Mutating a minibinder against a TetR family transcriptional regulator

The target, a TetR family transcriptional regulator: MSPAAPPPEQREDRAPRLRPEARRAQILEAARRVLEADPHRDLSVELVAAEAKVSPALLFHYFGSKKNFQYAVIEAAASELMLRTAPDLSLPPDEQLEAGIRAFVRAVLEAPQLYRATLAMSAAGDPAVRALHSELRQVFSRWVIDALAQLGVEPTPKVELVCHGWQGYVEQILLTWIGNPAVSAEELEELCERSLSAVLTTL

The starting binder, 78 residues long: MDEEYEEFEEEFSKAFDEGYEKFLKKYSDSDDDDSGKPSEEEKEEFYSKFSKLFEEALEEVEKGGDIKEVFRRKLKKL

Folding the sequences together gives this model.
């Protein structure tokens, strides 16, 4: 005999009351704003919590630790970057490359200090950030190589080396520009787009 | 929006403010070698403990507990 009673409050009709994915996203967006406003400061739990209008304890509830929180900020940015730069396979391959490079530069320029911090942590040897950076490079290289194959460039180990090296070139150009923007954003986009053609002449 | 969710977070924030004031007071009232403020590790430990309070309070409210009463009781145990 089940307990004839009524235990209704226990329920769960539908979504959790916390809406944790929306709250996580709110805190991560606040982190982006804090970092972009003051790039020389460590990402402070207290500053981000204040910006997101939550307590520091709620932030810790969602992320577990300051280190996990910092990684989550980087991972979210990397995921968005991949989504924004994913190739439109309905375009001709040369247009896929141009649109992808433009999308990549524009995405970086929307959060340049986060990009700089990510690359700095990777260069400093943070294992999780290095792994993520390497994964991004592999994904972006595959996209470029696939488009080049459609243009008649056979995907040899030499092509793979050139594409991987080209990403480092673009990363350094972007880092340098972020630190001292000596040319316009439009000139920066054009430079990055043209740089692929330039490195391909080494083949 | 879910008004009950917003009320829960609002009461959590109030409970946090009260608990954090007591936490800070322990440092200002004692021997002080660091100007009476907690270290980063001490703050993170407090945040982590209060995060557990969030989880416990949520479970009680989901089982029918009154939001304000649950937080009042949890604060007394701090």
């Amino acid at each position: 005999m089940s307990p004839a009673a009524p235990p209704p409050e226990q329920r769960e009709d539908r979504a959790p009351r916390l809406r944790p994915e929306a709250r996580r996203a709110q805190i991560l967006e606040a982190a982006r704003r804090v970092l972009e406003a003051d790039p020389h400061r460590d990402l402070s739990v207290e500053l981000v919590a204040a910006e997101a209008k939550v307590s520091p304890a709620l932030l810790f509830h969602y992320f577990g630790s300051k280190k996990n929180f910092q990684y989550a900020v980087i991972e979210a940015a990397a995921s968005e970057l991949m989504l924004r730069t994913a190739p439109d396979l309905s375009l001709p391959p040369d247009e896929q490359l141009e649109a992808g490079i433009r999308a990549f530069v524009r995405a970086v320029l929307e959060a340049p200090q986060l990009y700089r911090a990510t690359l700095a942590m990777s260069a400093a040897g943070d294992p999780a950030v290095r792994a993520l950076h390497s994964e991004l490079r592999q994904v972006f290289s595959r996209w470029v190589i696939d488009a080049l194959a459609q243009l008649g460039v056979e995907p040899t180990p030499k092509v793979e080396l050139v594409c991987h090296g080209w990403q480092g070139y673009v990363e350094q150009i972007l880092l340098t520009w972020i630190g001292n923007p000596a040319v316009s954003a439009e000139e920066l986009e054009e430079l990055c787009e043209r740089s692929l053609s330039a490195v391909l002449t080494t083949l | 929006m879910d008004e009950e969710y917003e009320e829960f977070e609002e009461e959590f924030s109030k409970a946090f403010d009260e608990g954090y004031e007591k936490f800070l007071k322990k440092y200002s009232d004692s021997d002080d070698d660091d100007s009476g403020k907690p270290s980063e590790e001490e703050k993170e430990e407090f945040y982590s403990k209060f995060s557990k309070l969030f989880e416990e309070a949520l479970e009680e409210v989901e089982k029918g507990g009154d939001i304000k009463e649950v937080f009042r009781r949890k604060l007394k145990k701090l």

The site was a mostly helical surface of the target. Pro56, Ala57, Leu58, Phe60 and His61 formed a largely nonpolar patch, with Arg19, Arg23, Glu46, Ser55, Tyr62 and Lys66 offering polar groups around it. The starting binder met this surface with its first helix, which carried Tyr5, Glu9, Phe12 and Phe16, and its second, whose contacts ran from Glu40 to Glu55. All structures and binding effects described here were computed, and would need to be confirmed by experiment. Each variant was made from the running best, initially the starting binder, and compared with it.

The first variant carried Phe12Lys. In the binder's first helix, Phe12 rested against target Ala57 and Leu58. Adding this mutation was predicted to make binding much weaker. The variant could not be placed on the target with confidence, so its contacts were unknown. Most likely, a flexible, charged lysine was a poor substitute for a ring that had covered nonpolar side chains.

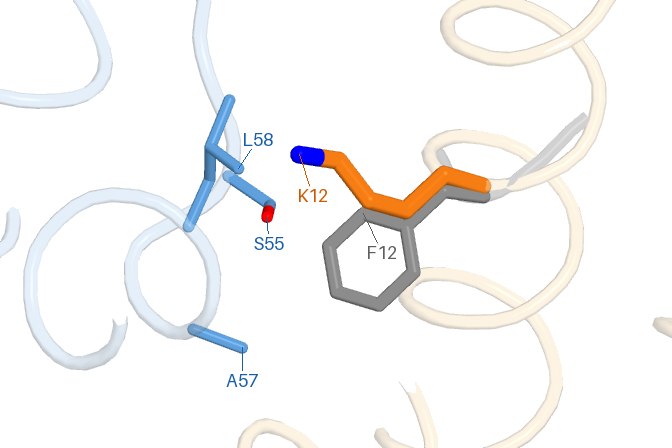
Phe12Lys near target Ser55, Ala57 and Leu58, with the variant laid onto the earlier pose, the old side chain in gray, the new one in orange and target residues in blue. Throughout, dashed lines are the polar contacts of just the one model drawn; the description keeps to bonds found in a majority of the models.

The next variant combined Tyr5Phe and Phe16Met, both in the first helix. Tyr5 lay against target Arg19 and hydrogen-bonded to Tyr62, while Phe16 covered target Ser55, Pro56 and Ala57. The predicted consequence for complex formation was a loss. No reliable bound arrangement emerged. Either the missing hydroxyl or the exchange of a flat ring for a flexible chain could have been responsible, and this variant alone could not separate them.

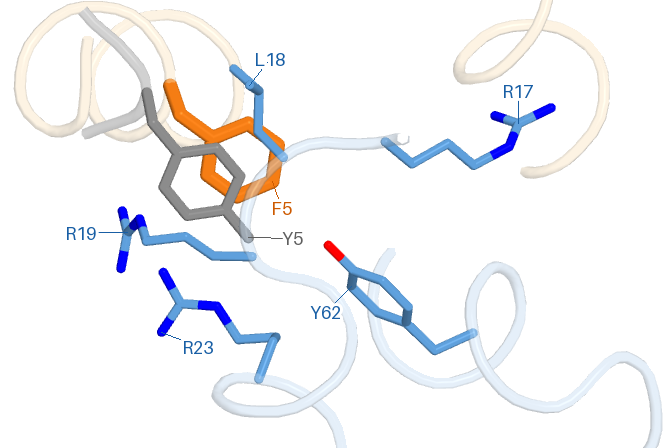
Tyr5Phe, one mutation of the pair, with target Arg17, Leu18, Arg19, Arg23 and Tyr62.

Tyr47Lys altered the second helix, where Tyr47 touched target Val45, Glu46, Pro56 and Phe60 and made a hydrogen bond to Glu46. With this mutation, modelled binding suffered. The binder's position was too uncertain for new contacts to be read. Lysine could in principle have paired with Glu46, but that possibility apparently did not replace the broad packing of the ring.

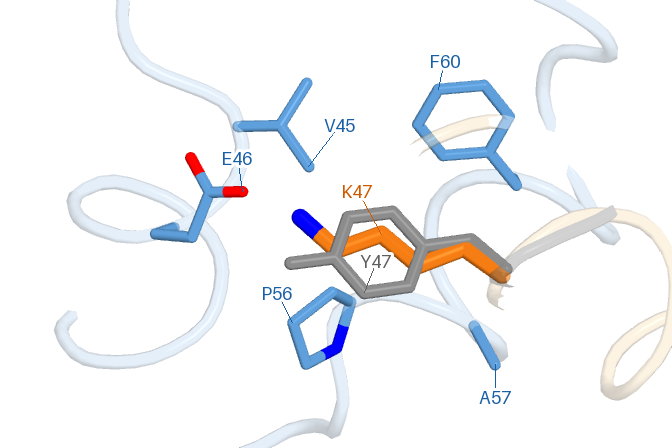
Tyr47Lys laid onto the earlier pose, beside target Val45, Glu46, Pro56, Ala57 and Phe60.

Tyr5Phe then came alone, at the position that touched target Arg19 and hydrogen-bonded to Tyr62. It was predicted to be roughly affinity-neutral, and the starting binder remained the running best. The phenylalanine settled against target Leu18 and Arg23, so new packing may have offset the lost hydrogen bond. This suggested that the earlier pair had been hurt by Phe16Met, alone or in combination.

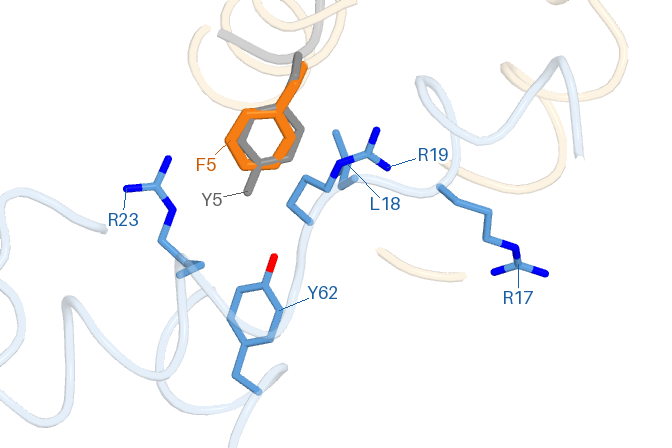
Tyr5Phe as a single mutation, with target Arg17, Leu18, Arg19, Arg23 and Tyr62.

Ser51Ala removed a hydroxyl from the second helix. Ser51 sat against target His61 and hydrogen-bonded to both its backbone and its side chain. The computed change in binding was a large increase. The binder shifted, and Ala51 packed against target Phe60 as well as His61. A methyl group costs less to bury than a hydroxyl, and alanine favors a helix more than serine does, which together may have outweighed the hydrogen bonds. This variant became the running best.

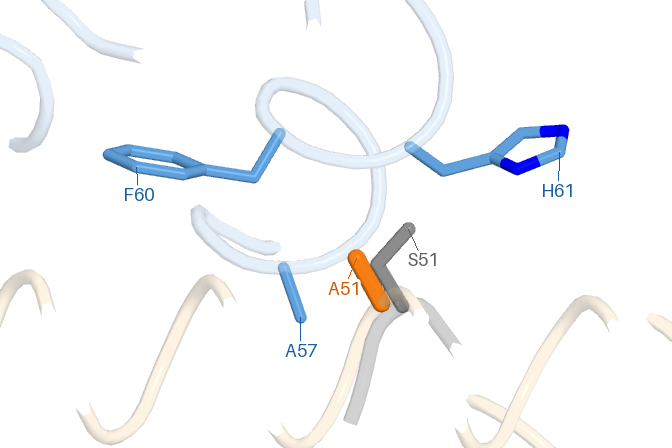
Ser51Ala beside target Ala57, Phe60 and His61.

Leu58Thr changed the binder's own Leu58, a second-helix residue that now touched target Leu18. Introducing it was expected to weaken binding. Threonine still reached Leu18, and in a shifted pose binder Phe8 also met Leu18 while binder Lys43 packed against target Glu46. These contacts did not explain the loss, though threonine's weaker preference for helices may have contributed.

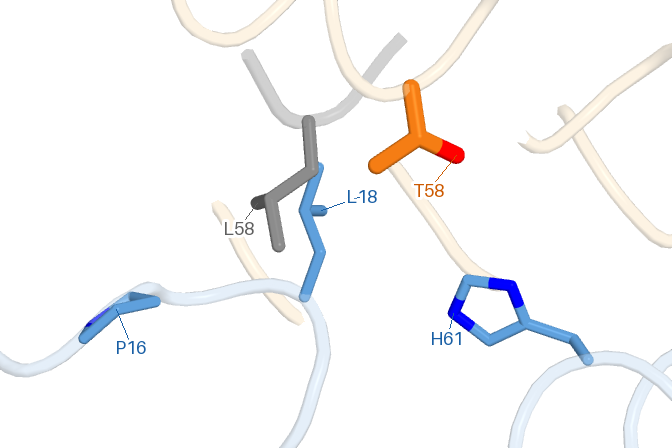
Binder mutation Leu58Thr with target Pro16, Leu18 and His61.

Tyr5Glu and Tyr47Phe came together. In the running best, Tyr5 lay along target Arg17, Leu18 and Arg19, and Tyr47 retained its original packing and its hydrogen bond to target Glu46. For complex formation, the prediction was a large loss. The binder moved, with Glu5 touching target Pro16 and Arg17 and hydrogen-bonding to the Arg17 backbone. Phe47 kept the tyrosine's packing partners but lost the hydrogen bond, and binder Tyr20 formed one to Glu46 instead. The cost could have come from losing the ring at position 5, the hydroxyl at position 47, or both.

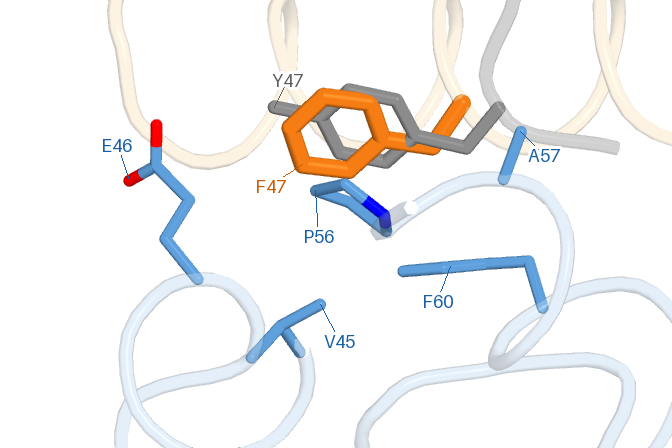
Tyr47Phe, one mutation of the pair, with target Val45, Glu46, Pro56, Ala57 and Phe60.

Phe54Val put a smaller side chain in the second helix, where Phe54 leaned on target Leu58 and His61. Here predicted binding suffered badly. Valine made no lasting contact with the target. As the pose changed, binder Phe8 and Phe12 met target His61 and binder Lys43 packed against Glu46, but binder Tyr47 lost Val45. Valine was probably too short to fill the ring's space, and the rearrangement did not appear to compensate.

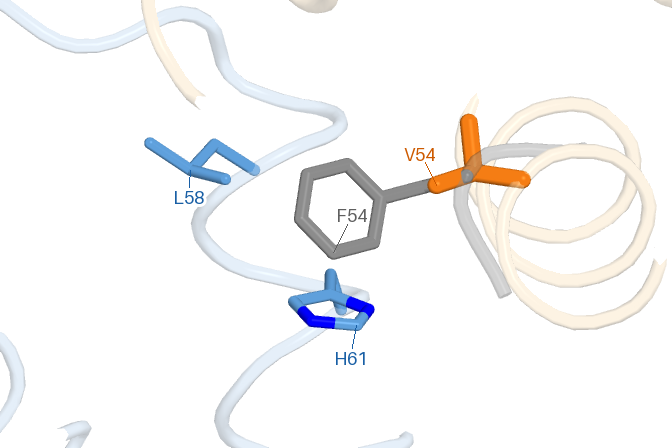
Phe54Val beside target Leu58 and His61.

Glu44Lys reversed a charge in the second helix. Glu44 packed against target Phe60 and Lys66 and formed a salt bridge with the latter. The mutation was predicted to be strongly affinity-reducing. No dependable pose was found, but a likely reason was that attraction to Lys66 had turned into repulsion.

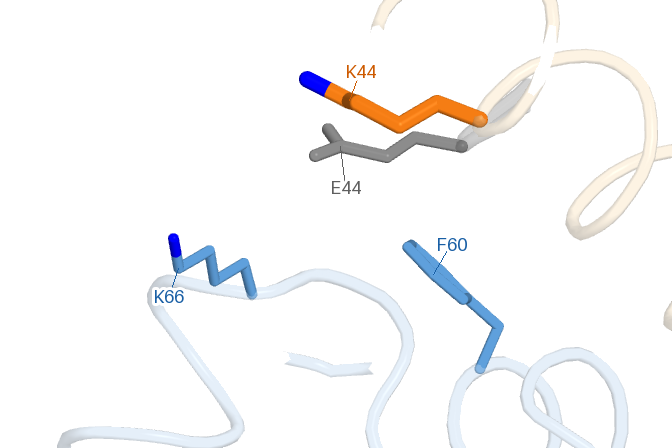
Glu44Lys with target Phe60 and Lys66.

Glu55Asp kept the charge but shortened a second-helix side chain that touched target His61 and hydrogen-bonded to it. The computed change in binding was an increase. The pose shifted, and Asp55 only grazed His61, so the contacts offered no clear explanation. As with Ser51Ala, a hydrogen bond to His61 seemed dispensable, perhaps because the binder sat better without it. The running best now carried Ser51Ala and Glu55Asp.

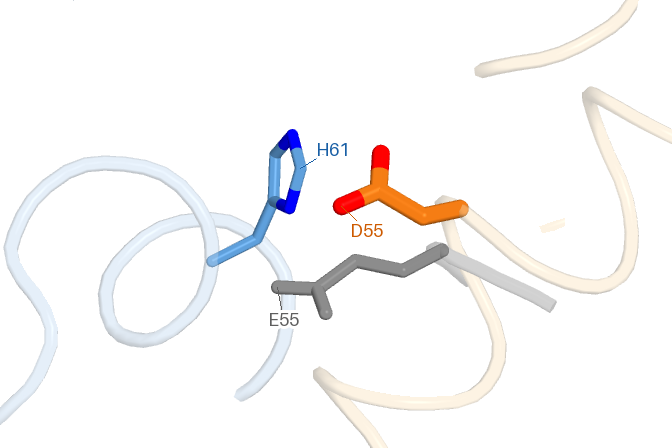
Glu55Asp beside target His61.

Asp17Glu lengthened a first-helix side chain that had no consistent contact with the target. Adding it was expected to leave binding about the same. Glu17 also made no steady contact, as seemed reasonable for a conservative change outside the interface, and it was not kept.

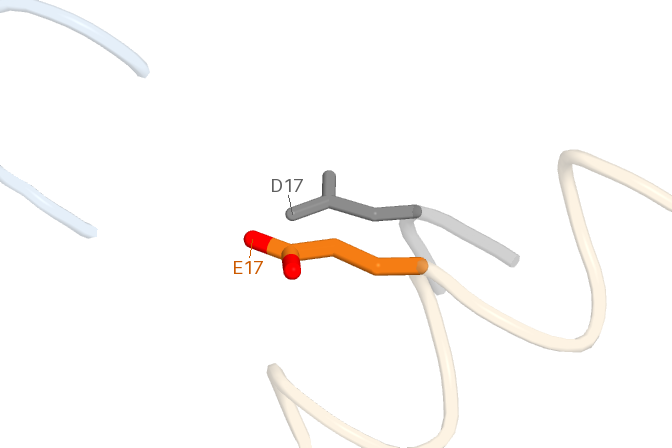
Asp17Glu, with no target residue close enough to be drawn.

Met1His and Lys43Leu were tried together. Met1, in the loop at the binder's start, had no regular partner on the target, whereas Lys43 in the second helix formed a salt bridge with target Glu46. The modelled consequence was a large loss of binding. His1 only brushed target Arg14, and Leu43 scarcely reached Glu46. Binder Glu40 exchanged its closeness to the like-charged Glu46 for a salt bridge with target Lys66. Loss of the Lys43 salt bridge was the more plausible cause, although neither mutation was tested alone.

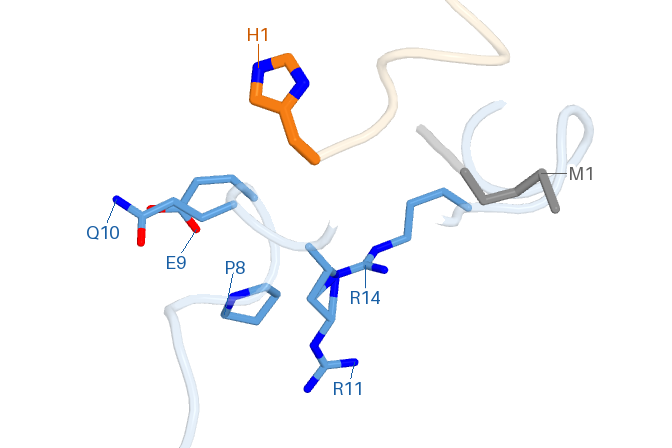
Met1His, with the old binder laid onto the new pose, near target Pro8, Glu9, Gln10, Arg11 and Arg14.

Another variant paired Ser13Asn in the first helix with Leu58Trp in the second. Ser13 made only glancing contact with target Ser55, and binder Leu58 by now had no steady contact. With these mutations, predicted binding improved. Asn13 packed against target Val54 and Ser55 and hydrogen-bonded to the backbone and side chain of Ser55, while Trp58 found no lasting partner. In the shifted pose, binder Glu44 regained its salt bridge with target Lys66. The longer reach of the asparagine amide offered the simplest explanation, but an indirect effect of tryptophan could not be excluded. Both mutations joined the running best.

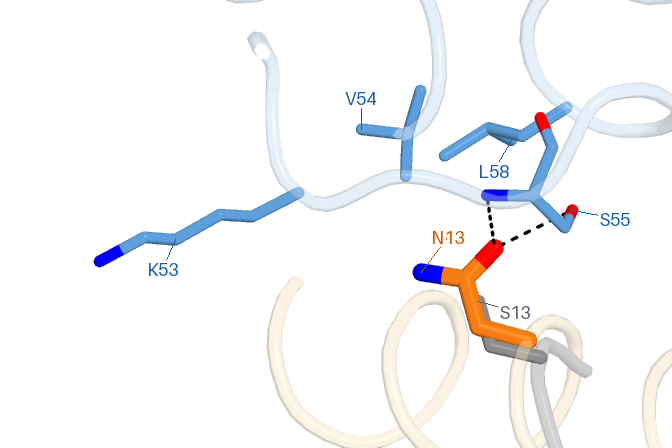
Ser13Asn, one mutation of the pair, with target Lys53, Val54, Ser55 and Leu58.

Lys43Arg exchanged one positive side chain for another at the salt bridge to target Glu46. It was computed to be essentially affinity-neutral and was not carried forward. Arginine preserved the bridge, and as the pose shifted binder Glu40 again left Glu46 to pair with target Lys66. Positive charge at position 43 probably mattered more than which residue supplied it.

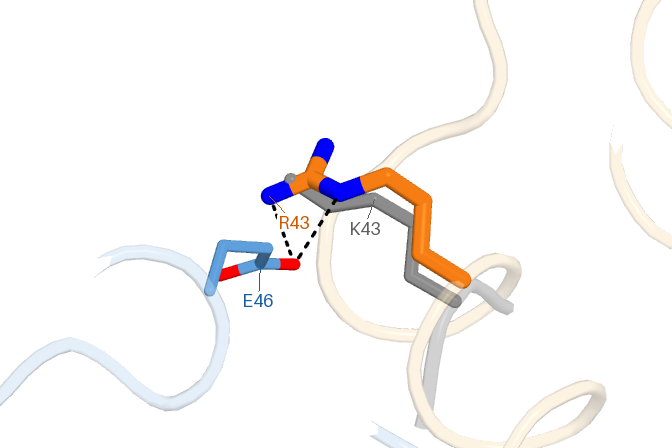
Lys43Arg beside target Glu46.

Ala51Trp placed a large aromatic side chain where alanine touched target Phe60 and His61. The predicted change in binding was a large decrease. The variant had no trustworthy placement on the target. Together with the advantage of alanine over serine, this suggested a close approach with room for a methyl group but not for an indole ring.

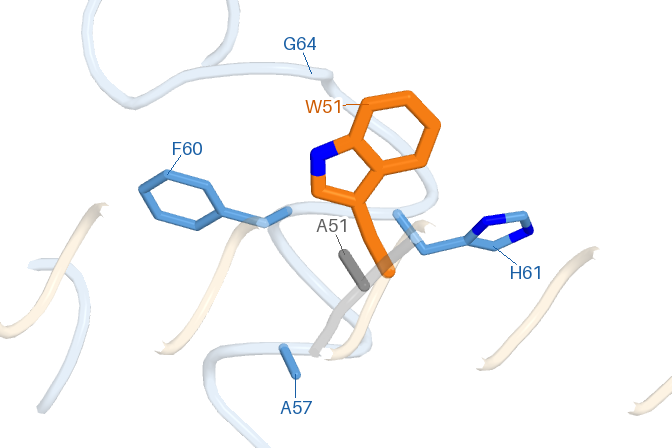
Ala51Trp laid onto the earlier pose, with target Ala57, Phe60, His61 and Gly64.

Tyr47Asn replaced the ring that spanned target Val45, Glu46, Pro56 and Phe60 and hydrogen-bonded to Glu46. Adding it to the binder was predicted to make binding weaker. Asn47 reached only Pro56 and Phe60. The binder shifted so that its Ala51 met target Ala57, but the salt bridges from binder Lys43 to Glu46 and from binder Glu44 to Lys66 were lost. The tyrosine seemed both to supply packing and to hold its charged neighbors in register with the target.

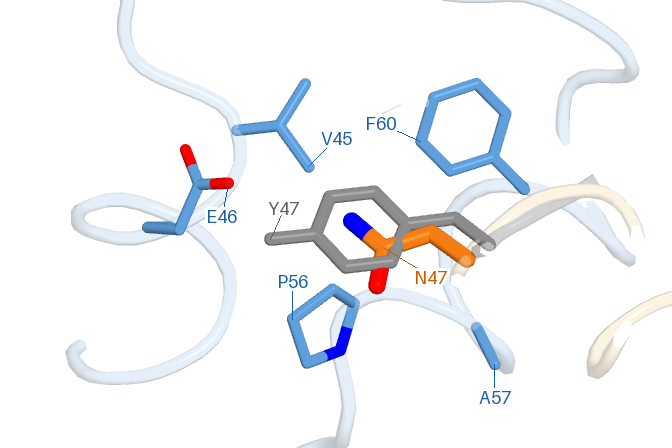
Tyr47Asn with target Val45, Glu46, Pro56, Ala57 and Phe60.

The best design overall carried Ser13Asn, Ser51Ala, Glu55Asp and Leu58Trp. It was predicted to bind far better than the starting binder, and its interface was modelled with confidence.

Its sequence: MDEEYEEFEEEFNKAFDEGYEKFLKKYSDSDDDDSGKPSEEEKEEFYSKFAKLFDEAWEEVEKGGDIKEVFRRKLKKL

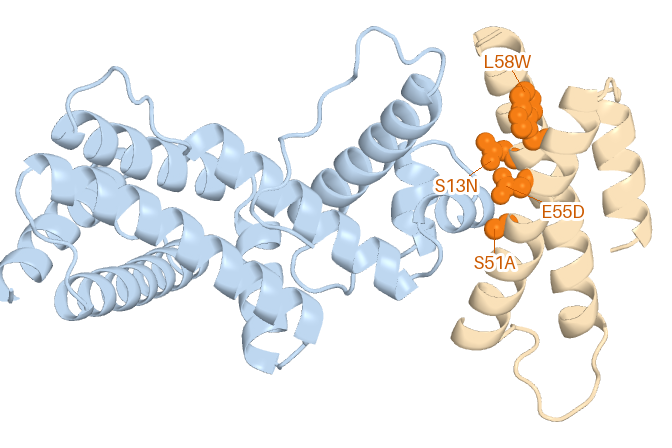
The final complex, with the target in pale blue, the binder in pale orange and the side chains that differ from the start as orange spheres.

For this target, the predictions favored aromatic side chains over the patch from Pro56 to His61. Binder Phe12, Tyr47 and Phe54 each lost predicted binding when singly replaced by a nonaromatic residue, and Phe16 probably belonged with them. Position 51, close against target Phe60 and His61, did best with small, nonpolar alanine. Position 5 accepted either tyrosine or phenylalanine.

Around that core, the predictions favored complementary charges: glutamate at binder position 44 facing target Lys66, and lysine or arginine at 43 facing target Glu46. Binder Glu9 paired with target Arg23 but was never varied. Aspartate was preferred to glutamate at binder position 55, and Asn13, hydrogen-bonded to target Ser55, was favored in company with Trp58. The changes to avoid in the binder were lysine or small side chains in place of the core rings, bulk at 51, positive charge at 44 and threonine at 58.